# Designing a minibinder for a MerR family regulator

The target is a MerR helix-turn-helix family regulatory protein from Actinomycetes.

Target sequence: MGDFYGIAEIADAMGLSRQLVAVWRKRRSHGIPEPDAELASGPIWRRETVEPWIERTRGRLGLAGTRESASRSLRLRTCRRVLRLAALMLEEPQRPRVLNEAADQLRDLIHEVDQSADDVVGALLRELIEPVRDPNVPAELLRVPVIESLPLVTAVARNSPDW

The site is largely helical, with a nonpolar surface including Leu76, Leu83, Ala87, Leu90, Ile147 and Pro151, bordered by Arg72, Arg80, Arg84 and Arg158. The binder is a 79-residue, four-helix protein.

Starting binder: MSDEETKEQMKKVDEMSEEEKKKRLKELLDEAEKETDEKIEEKILIIAIYIIILIVKGSKGNFGGLKERFMEYFFASQQ

Computed backbone of the complex, before any changes:
């Protein structure tokens, strides 16, 4: 039991992948506290800074209520649309109209994702659609957020927090 | 797909030229739209592999440091 947490230690404590925790930290999702320091090896938090948040967030994810877990179809549709958007973002030069159409197709799933249980799979899906949630941000600005989510796609497709 | 199968796929894709990778990625995406769900999960994983390798090993593009992060994460065991 150390006095400090890094990304890996937070992930272990929550039963989540390091990639999901890293995305949450970068996006400030779920009220994750700011790190107490930033080392060359990564961010660190003091135990008293982050453990209360860990306990609350684990409780919330464990109390997803009566909502049903995301269907296999929703998981796979979300993954496909994220991958298509990411592939289009690799093109040089980018095609803005096509990019924004792909982003809109992913946005069409937001309502279904928001209706699914707030469990681990639901949290992963939420992070996959989060870059496109604001329809006023053009897809040209979303390359980094979308691509950084790619490791999460494998977890969603496998229905598993590991990759 | 198992971790061994994933590593084997990454090696096969890594050996392809950049143009072959891009062509195959487009084909896989089109197939994923048309296929039944039976093998779609495996295809999604393969598509993700192509995109990641194109990011890590590709000659162009500004990805905000993601190349380095993905290299460490997916390829560190080769070092």

All structures and binding outcomes here are computed, and none has been tested experimentally. Every mutation is in the binder, and each trial is compared with the parent sequence, the best design so far.

## Trial 1

The mutations are Leu25Val, Leu45Asp, Ile47Trp and Phe63Tyr. The original residues touch, respectively, target Ala87, Thr154/Arg158, Leu83 and Leu90/Arg143/Ile147. Is this a predicted upgrade or downgrade for binding?

Result: A large downgrade. No reliable pose emerges. The charge at 45 or the bulk at 47 may disrupt packing, but neither is tested alone.

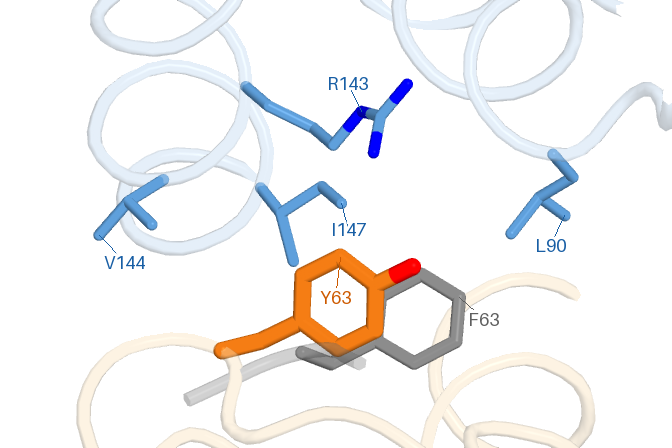
Phe63Tyr near target Leu90, Arg143, Val144 and Ile147, with the old side chain gray, the new one orange and target residues blue. Throughout, dashed lines are the polar contacts of just the one model drawn; the text goes by what most predictions agree on, which may be fewer bonds.

## Trial 2

Glu33Leu and Asp37Pro replace acids that form salt bridges with target Arg84 and Arg72, respectively. Would they hurt the predicted grip?

Result: Yes, they would weaken it. Leu33 rests against target Arg80, and Pro37 keeps only the backbone hydrogen bond to Arg72. Both bridges vanish, as does binder Asp30's to target Arg84, apparently without enough compensation.

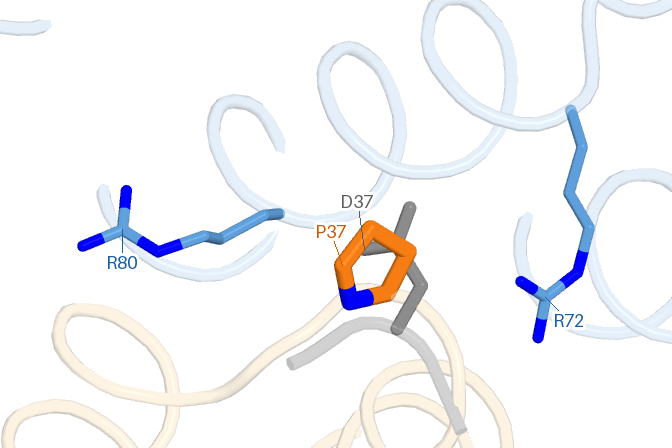
Asp37Pro with target Arg72 and Arg80.

## Trial 3

This trial combines Met1Leu, Leu29Lys, Ala48Val and Phe63Leu. Met1 and Ala48 only graze the target, while Leu29 meets target Leu83/Arg84 and Phe63 meets Leu90/Arg143/Ile147. Do they make a better predicted binder?

Result: No, a far worse one. Its placement is uncertain. One possible cause is lysine's positive charge beside target Arg84.

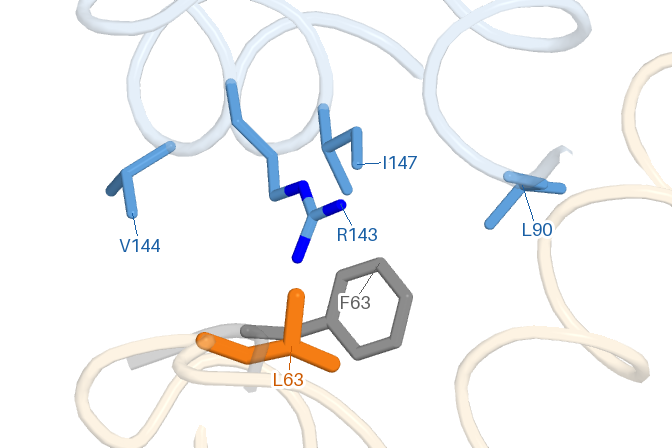
Phe63Leu with target Leu90, Arg143, Val144 and Ile147.

## Trial 4

Ile40Ser, Leu45Asp, Ile51Asp and Leu66Gln change residues lying, respectively, against target Leu76, Thr154/Arg158, Leu83/Ala86/Ala87/Leu150 and Val144/Ile147/Glu148. Is predicted binding upgraded or downgraded?

Result: Sharply downgraded. The binder finds no dependable position. Polar groups are costly to pull out of water, and four probably suit this greasy surface poorly.

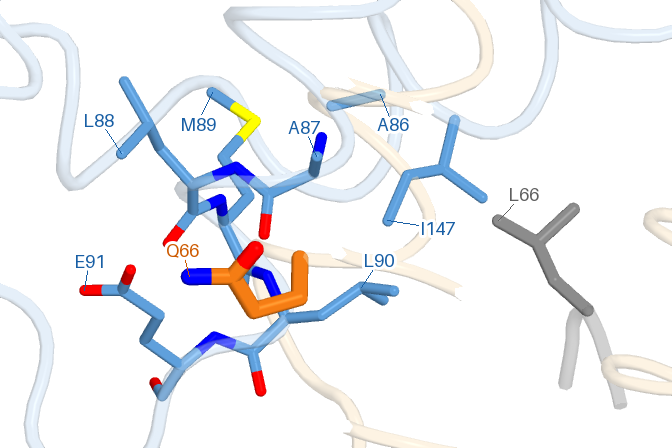
Leu66Gln, laid onto the earlier design's pose, with target residues Ala86 through Glu91 and Ile147.

## Trial 5

The mutations are Glu41Gln, Ile52Ala, Leu54Pro and Gly61Arg. Glu41 pairs with target Arg72 and touches Leu76, Leu54 meets target Leu90, and the other two make only glancing contact. Would the modeled grip suffer?

Result: Yes, badly. In a different pose, Gln41 trades the salt bridge for a hydrogen bond to target Arg80, Ala52 and Pro54 lack steady contacts, and Arg61 approaches the like-charged target Arg143. Proline may also distort helix 3.

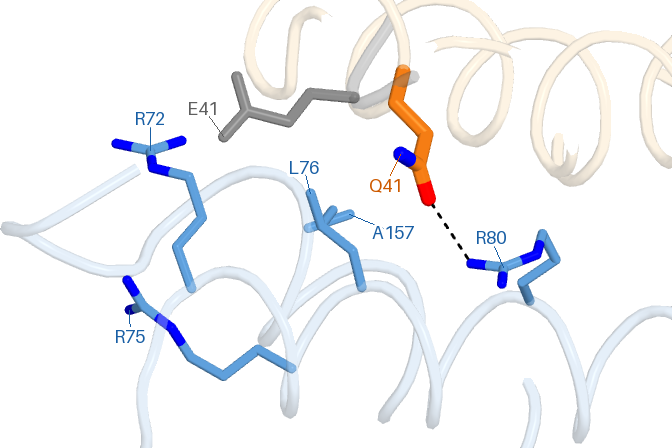
Glu41Gln with target Arg72, Arg75, Leu76, Arg80 and Ala157.

## Trial 6

Leu66Phe and Tyr73Phe alter helix 4, where Leu66 touches target Val144, Ile147 and Glu148, and Tyr73 hydrogen-bonds to target Gln19. Is the binder predicted to be better?

Result: No, worse. Phe66 retains only target Ile147. Phe73 adds target Pro151 and Thr154 but cannot make the hydrogen bond. Either loss could contribute.

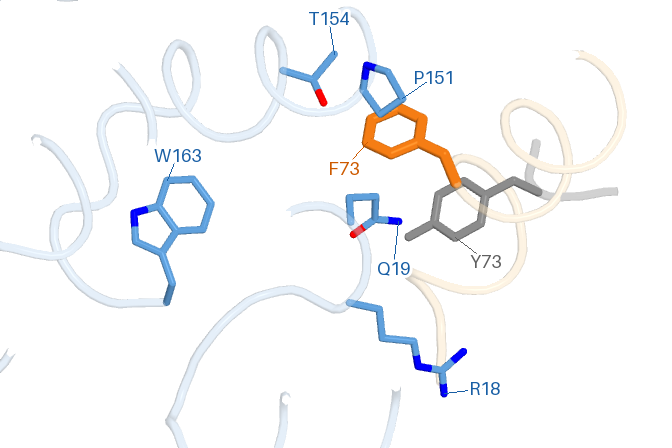
Tyr73Phe with target Arg18, Gln19, Pro151, Thr154 and Trp163.

## Trial 7

Ile40Leu and Ile51Leu alter helix 3, where Ile40 touches target Leu76, and Ile51 touches target Leu83, Ala86, Ala87 and Leu150. Is this a predicted upgrade or downgrade?

Result: An upgrade, and both mutations enter the parent sequence. Leu40 keeps target Leu76, while Leu51 exchanges target Leu150 for Leu90. The pose shifts, bringing binder Glu41 against target Ala157 and breaking both salt bridges to target Arg84. Leucine branches farther from the backbone than isoleucine and favors helices, which may improve the fit.

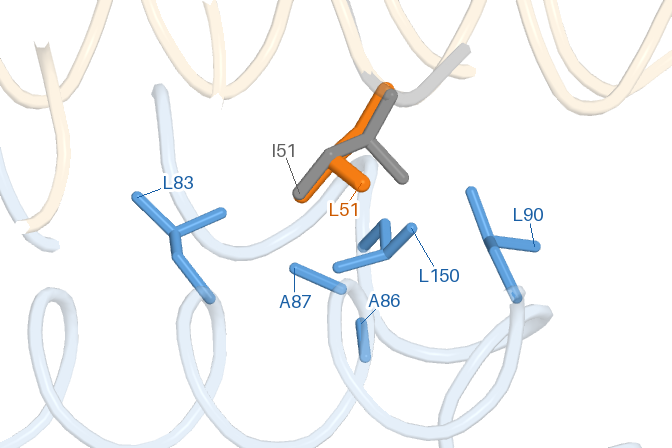
Ile51Leu with target Leu83, Ala86, Ala87, Leu90 and Leu150.

## Trial 8

Next come Ile44Met and Leu45Tyr. Ile44 sits against target Leu76, Cys79 and Leu83, and Leu45 against target Thr154 and Arg158. Would they hurt the predicted grip?

Result: Yes, severely. Tyr45 gains a hydrogen bond to target Arg158, but Met44 leaves its nonpolar cluster for target Arg80 and Trp163. Losing that central packing may outweigh the new bond.

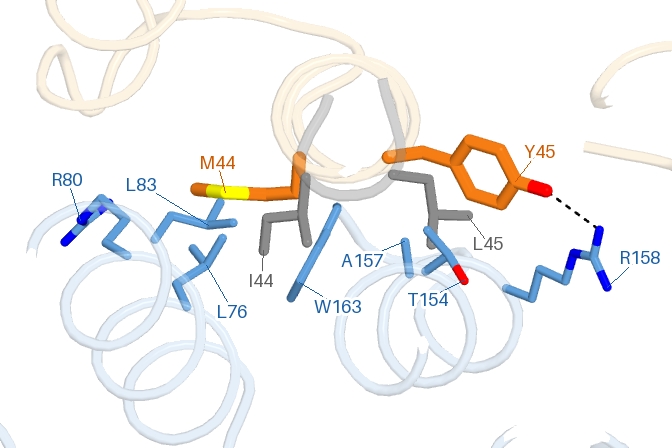
Ile44Met and Leu45Tyr, with the old binder laid onto the new pose, near target Leu76, Arg80, Leu83, Thr154, Arg158 and Trp163.

## Trial 9

The mutations are Leu29Gln, Leu66Gly, Phe70His and Phe74Leu. The parent residues contact, respectively, target Leu83/Arg84, Ile147/Pro151, Pro151/Thr154 and Thr154/Arg158. Do they make a better predicted binder?

Result: No, a worse one. The binder docks differently: Gln29 only brushes the target, Gly66 disengages, His70 moves to target Ala22, Lys26 and Glu148, and Leu74 to target Gln19 and Glu148. Helix 4 probably loses the nonpolar bulk that positions it.

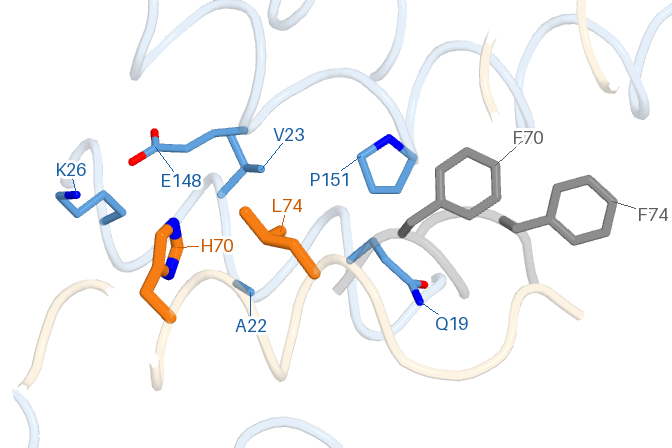
Phe74Leu and Phe70His, with the old binder laid onto the new pose, near target Gln19, Ala22, Val23, Lys26, Glu148 and Pro151.

## Trial 10

This trial combines Glu33Tyr, Ile52Phe, Phe63Lys and Phe74Val. Glu33 now pairs with target Arg80, and the others touch, respectively, target Leu150, Val144/Ile147/Glu148 and Thr154/Arg158. Is predicted binding upgraded or downgraded?

Result: Downgraded. Tyr33 lies against target Arg80 and Arg84, but Phe52 and Lys63 have no steady partners, and Val74 makes only a backbone hydrogen bond to target Arg158. Lost nonpolar packing is a plausible cause.

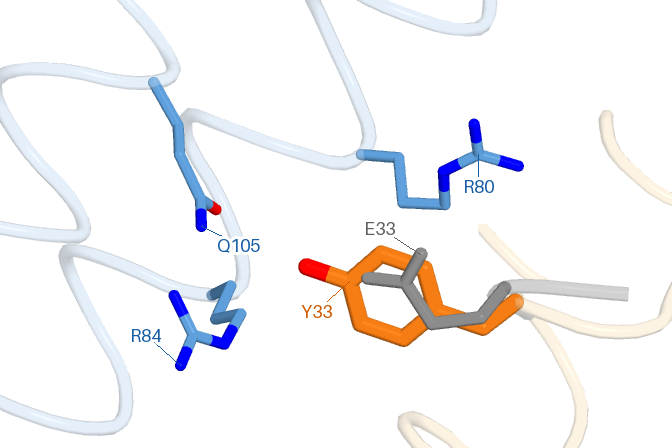
Glu33Tyr with target Arg80, Arg84 and Gln105.

## Trial 11

The mutations are Thr6Ala, Leu29Phe, Phe70Tyr and Ser77Thr. Thr6 and Ser77 have no steady contacts, Leu29 touches target Leu83/Arg84, and Phe70 touches target Pro151/Thr154. Would the modeled grip suffer?

Result: No, it would improve, and all four join the parent sequence. Phe29 additionally reaches target Ala87. Thr77 nestles against target Ala155, Arg158 and Trp163, with a hydrogen bond to Arg158 and a backbone one to Ser160. Tyr70 keeps the same partners, and Ala6 has none. The added contacts may explain the gain, though no mutation is isolated.

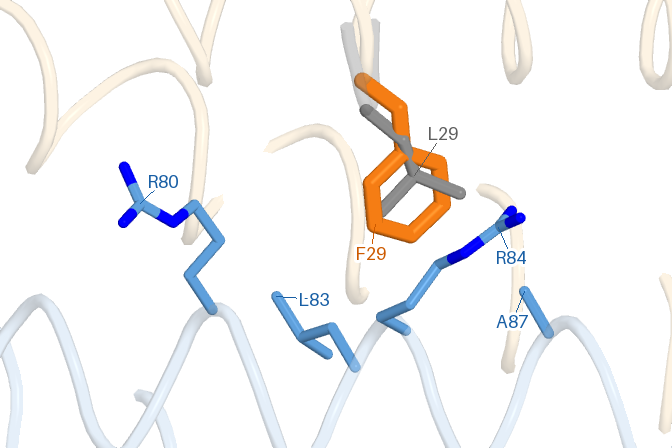
Leu29Phe with target Arg80, Leu83, Arg84 and Ala87.

## Trial 12

Next are Glu33Asp, Asp37Glu, Leu40Ile and Leu51Tyr. Glu33 grazes target Arg80, and the others meet, respectively, target Arg72/Ser73/Leu76, Leu76 and Leu83/Ala87. Is the binder predicted to be better?

Result: No, far worse. No trustworthy arrangement appears. Three mutations are conservative, so crowding by Tyr51 is a suspect, although reversing the earlier change at 40 could also matter.

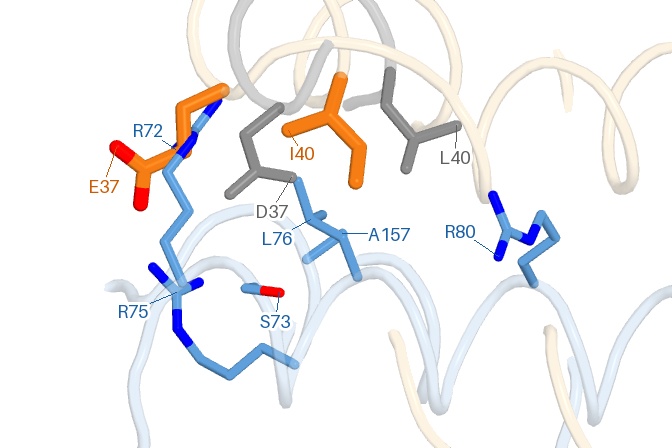
Asp37Glu and Leu40Ile, laid onto the earlier design's pose, near target Arg72, Ser73, Arg75, Leu76, Arg80 and Ala157.

## Trial 13

Leu45Ser and Tyr73Met are tried together. Leu45 touches target Thr154 and Arg158, while Tyr73 spans target Gln19, Val23, Pro151, Leu152 and Trp163. Is this a predicted upgrade or downgrade?

Result: A large downgrade. Ser45 scarcely reaches target Thr154. Met73 keeps target Pro151 and Leu152 and adds Ala155, but loses the rest. Both replacements seem to cover less of the surface.

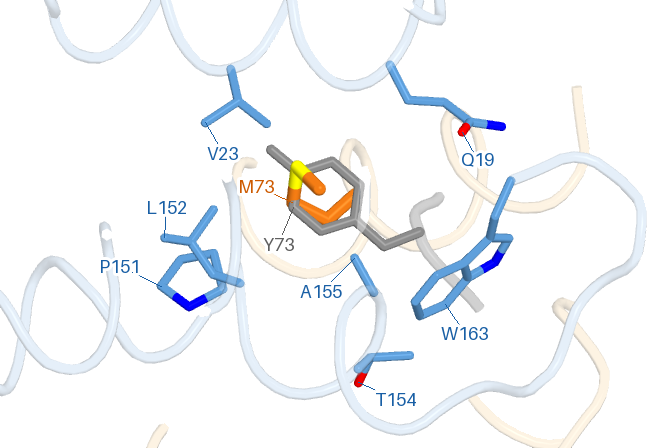
Tyr73Met with target Gln19, Val23, Pro151, Leu152, Thr154, Ala155 and Trp163.

## Trial 14

The mutations are Asp37Gly and Tyr73Leu. Asp37 touches target Ser73 and Leu76 and makes a backbone hydrogen bond to Arg72, while Tyr73 spans the patch around target Pro151. Would they hurt the predicted grip?

Result: Yes, they would weaken it. The pose shifts, Gly37 hardly contacts the target, and Leu73 moves to target Thr154 and Arg158. Binder Leu40 loses target Leu76, and binder Glu41 loses its bridge to target Arg72. Glycine's flexibility may loosen the start of helix 3.

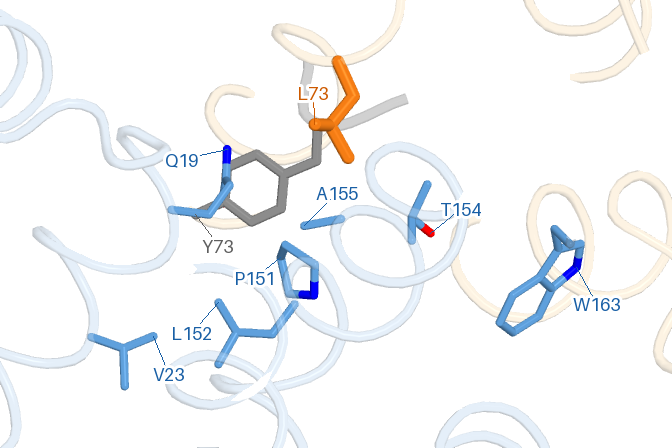
Tyr73Leu with target Gln19, Val23, Pro151, Leu152, Thr154, Ala155 and Trp163.

## Trial 15

Leu40Val and Ala76Ser change residues that touch target Leu76 and Trp163, respectively. Do they make a better predicted binder?

Result: No, a much worse one. Neither replacement holds a steady contact, and the shifted pose separates binder Asp37 and Glu41 from target Arg72. Valine may be too short, and serine too polar for the tryptophan ring.

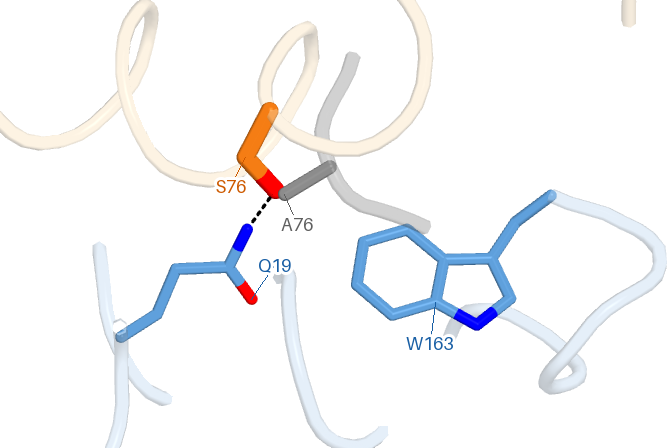
Ala76Ser with target Gln19 and Trp163.

## Trial 16

This trial combines Ala48Gly, Leu51Ile, Leu66Ala and Gln79Asp. Ala48 and Gln79 only skim the target, Leu51 meets target Leu83/Ala87, and Leu66 meets target Pro151. Is predicted binding upgraded or downgraded?

Result: Heavily downgraded. Ile51 keeps both partners, Gly48 and Ala66 make only faint contact, and Asp79 makes none. Binder Tyr70 also loses target Thr154. These modest changes hardly explain so large a drop, though glycine could destabilize helix 3.

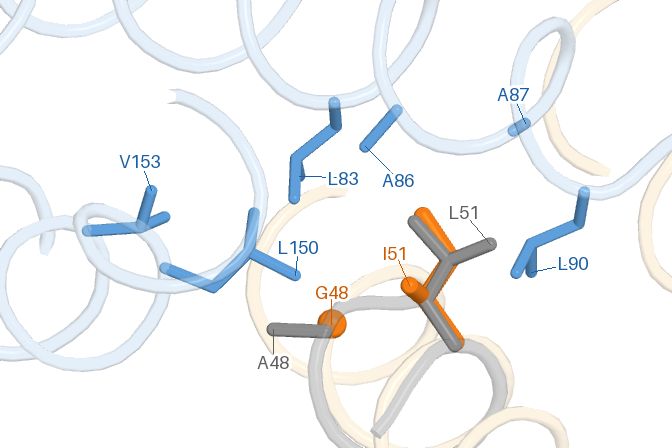
Leu51Ile and Ala48Gly with target Leu83, Ala86, Ala87, Leu90, Leu150 and Val153.

## Trial 17

The mutations are Asp37Gly and Ile44Leu. Asp37 contacts target Arg72, Ser73 and Leu76, and Ile44 contacts target Leu76, Cys79 and Leu83. Would the modeled grip suffer?

Result: Yes, greatly. The pose shifts, leaving Gly37 marginally engaged and Leu44 without a steady partner. As with methionine, position 44 loses its cluster, suggesting that isoleucine's shape matters, though Gly37 may share responsibility.

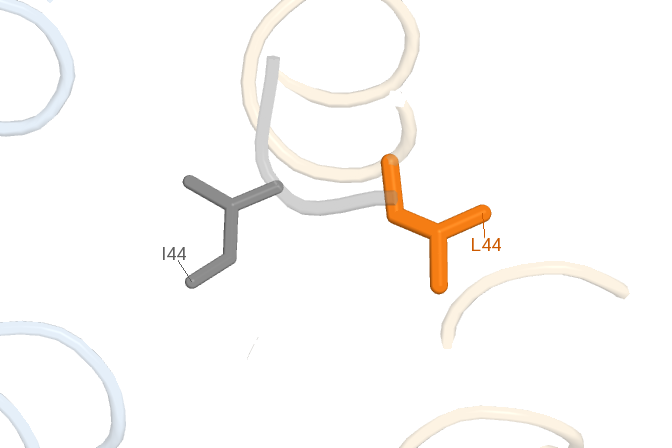
Ile44Leu, with the old binder laid onto the new pose and no target residue close enough to draw.

## The final design

The best design comes from trial 11 and carries Thr6Ala, Leu29Phe, Ile40Leu, Ile51Leu, Phe70Tyr and Ser77Thr. It is predicted to bind better than the starting binder, with a confidently modeled interface.

Final binder: MSDEEAKEQMKKVDEMSEEEKKKRLKELFDEAEKETDEKLEEKILIIAIYLIILIVKGSKGNFGGLKERYMEYFFATQQ

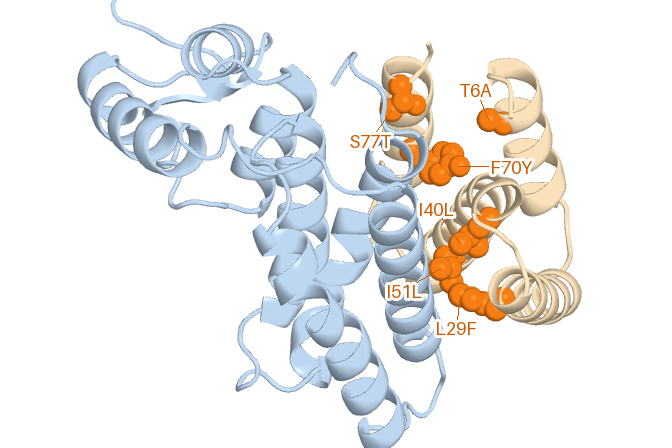
The final complex, with the target pale blue, the binder pale orange and side chains that differ from the start as orange spheres.

## What this target wants

The predictions favor a closely fitted nonpolar face on helix 3: binder Leu40 on target Leu76, Ile44 on Leu76/Cys79/Leu83, Leu45 on Thr154/Arg158 and Leu51 on Leu83/Ala87. Binder Phe29 and Phe63 extend this face toward target Ala87 and Ile147. Shape appears important, with leucine favored at 40 and 51 but isoleucine at 44.

Along helix 4, they favor Leu66 and aromatic rings at 70, 73 and 74, covering target Pro151 and its surroundings, followed by Ala76 and Thr77 against target Trp163. Binder Asp37 and Glu41 suit the edge near target Arg72, whereas salt bridges to target Arg84 appear dispensable.

The predictions discourage polar or shortened side chains on the nonpolar face, tyrosine at 45 or 51, glycine or proline in helix 3, and positive charges beside target arginines. Because every trial combines mutations, these preferences for individual positions remain inferences.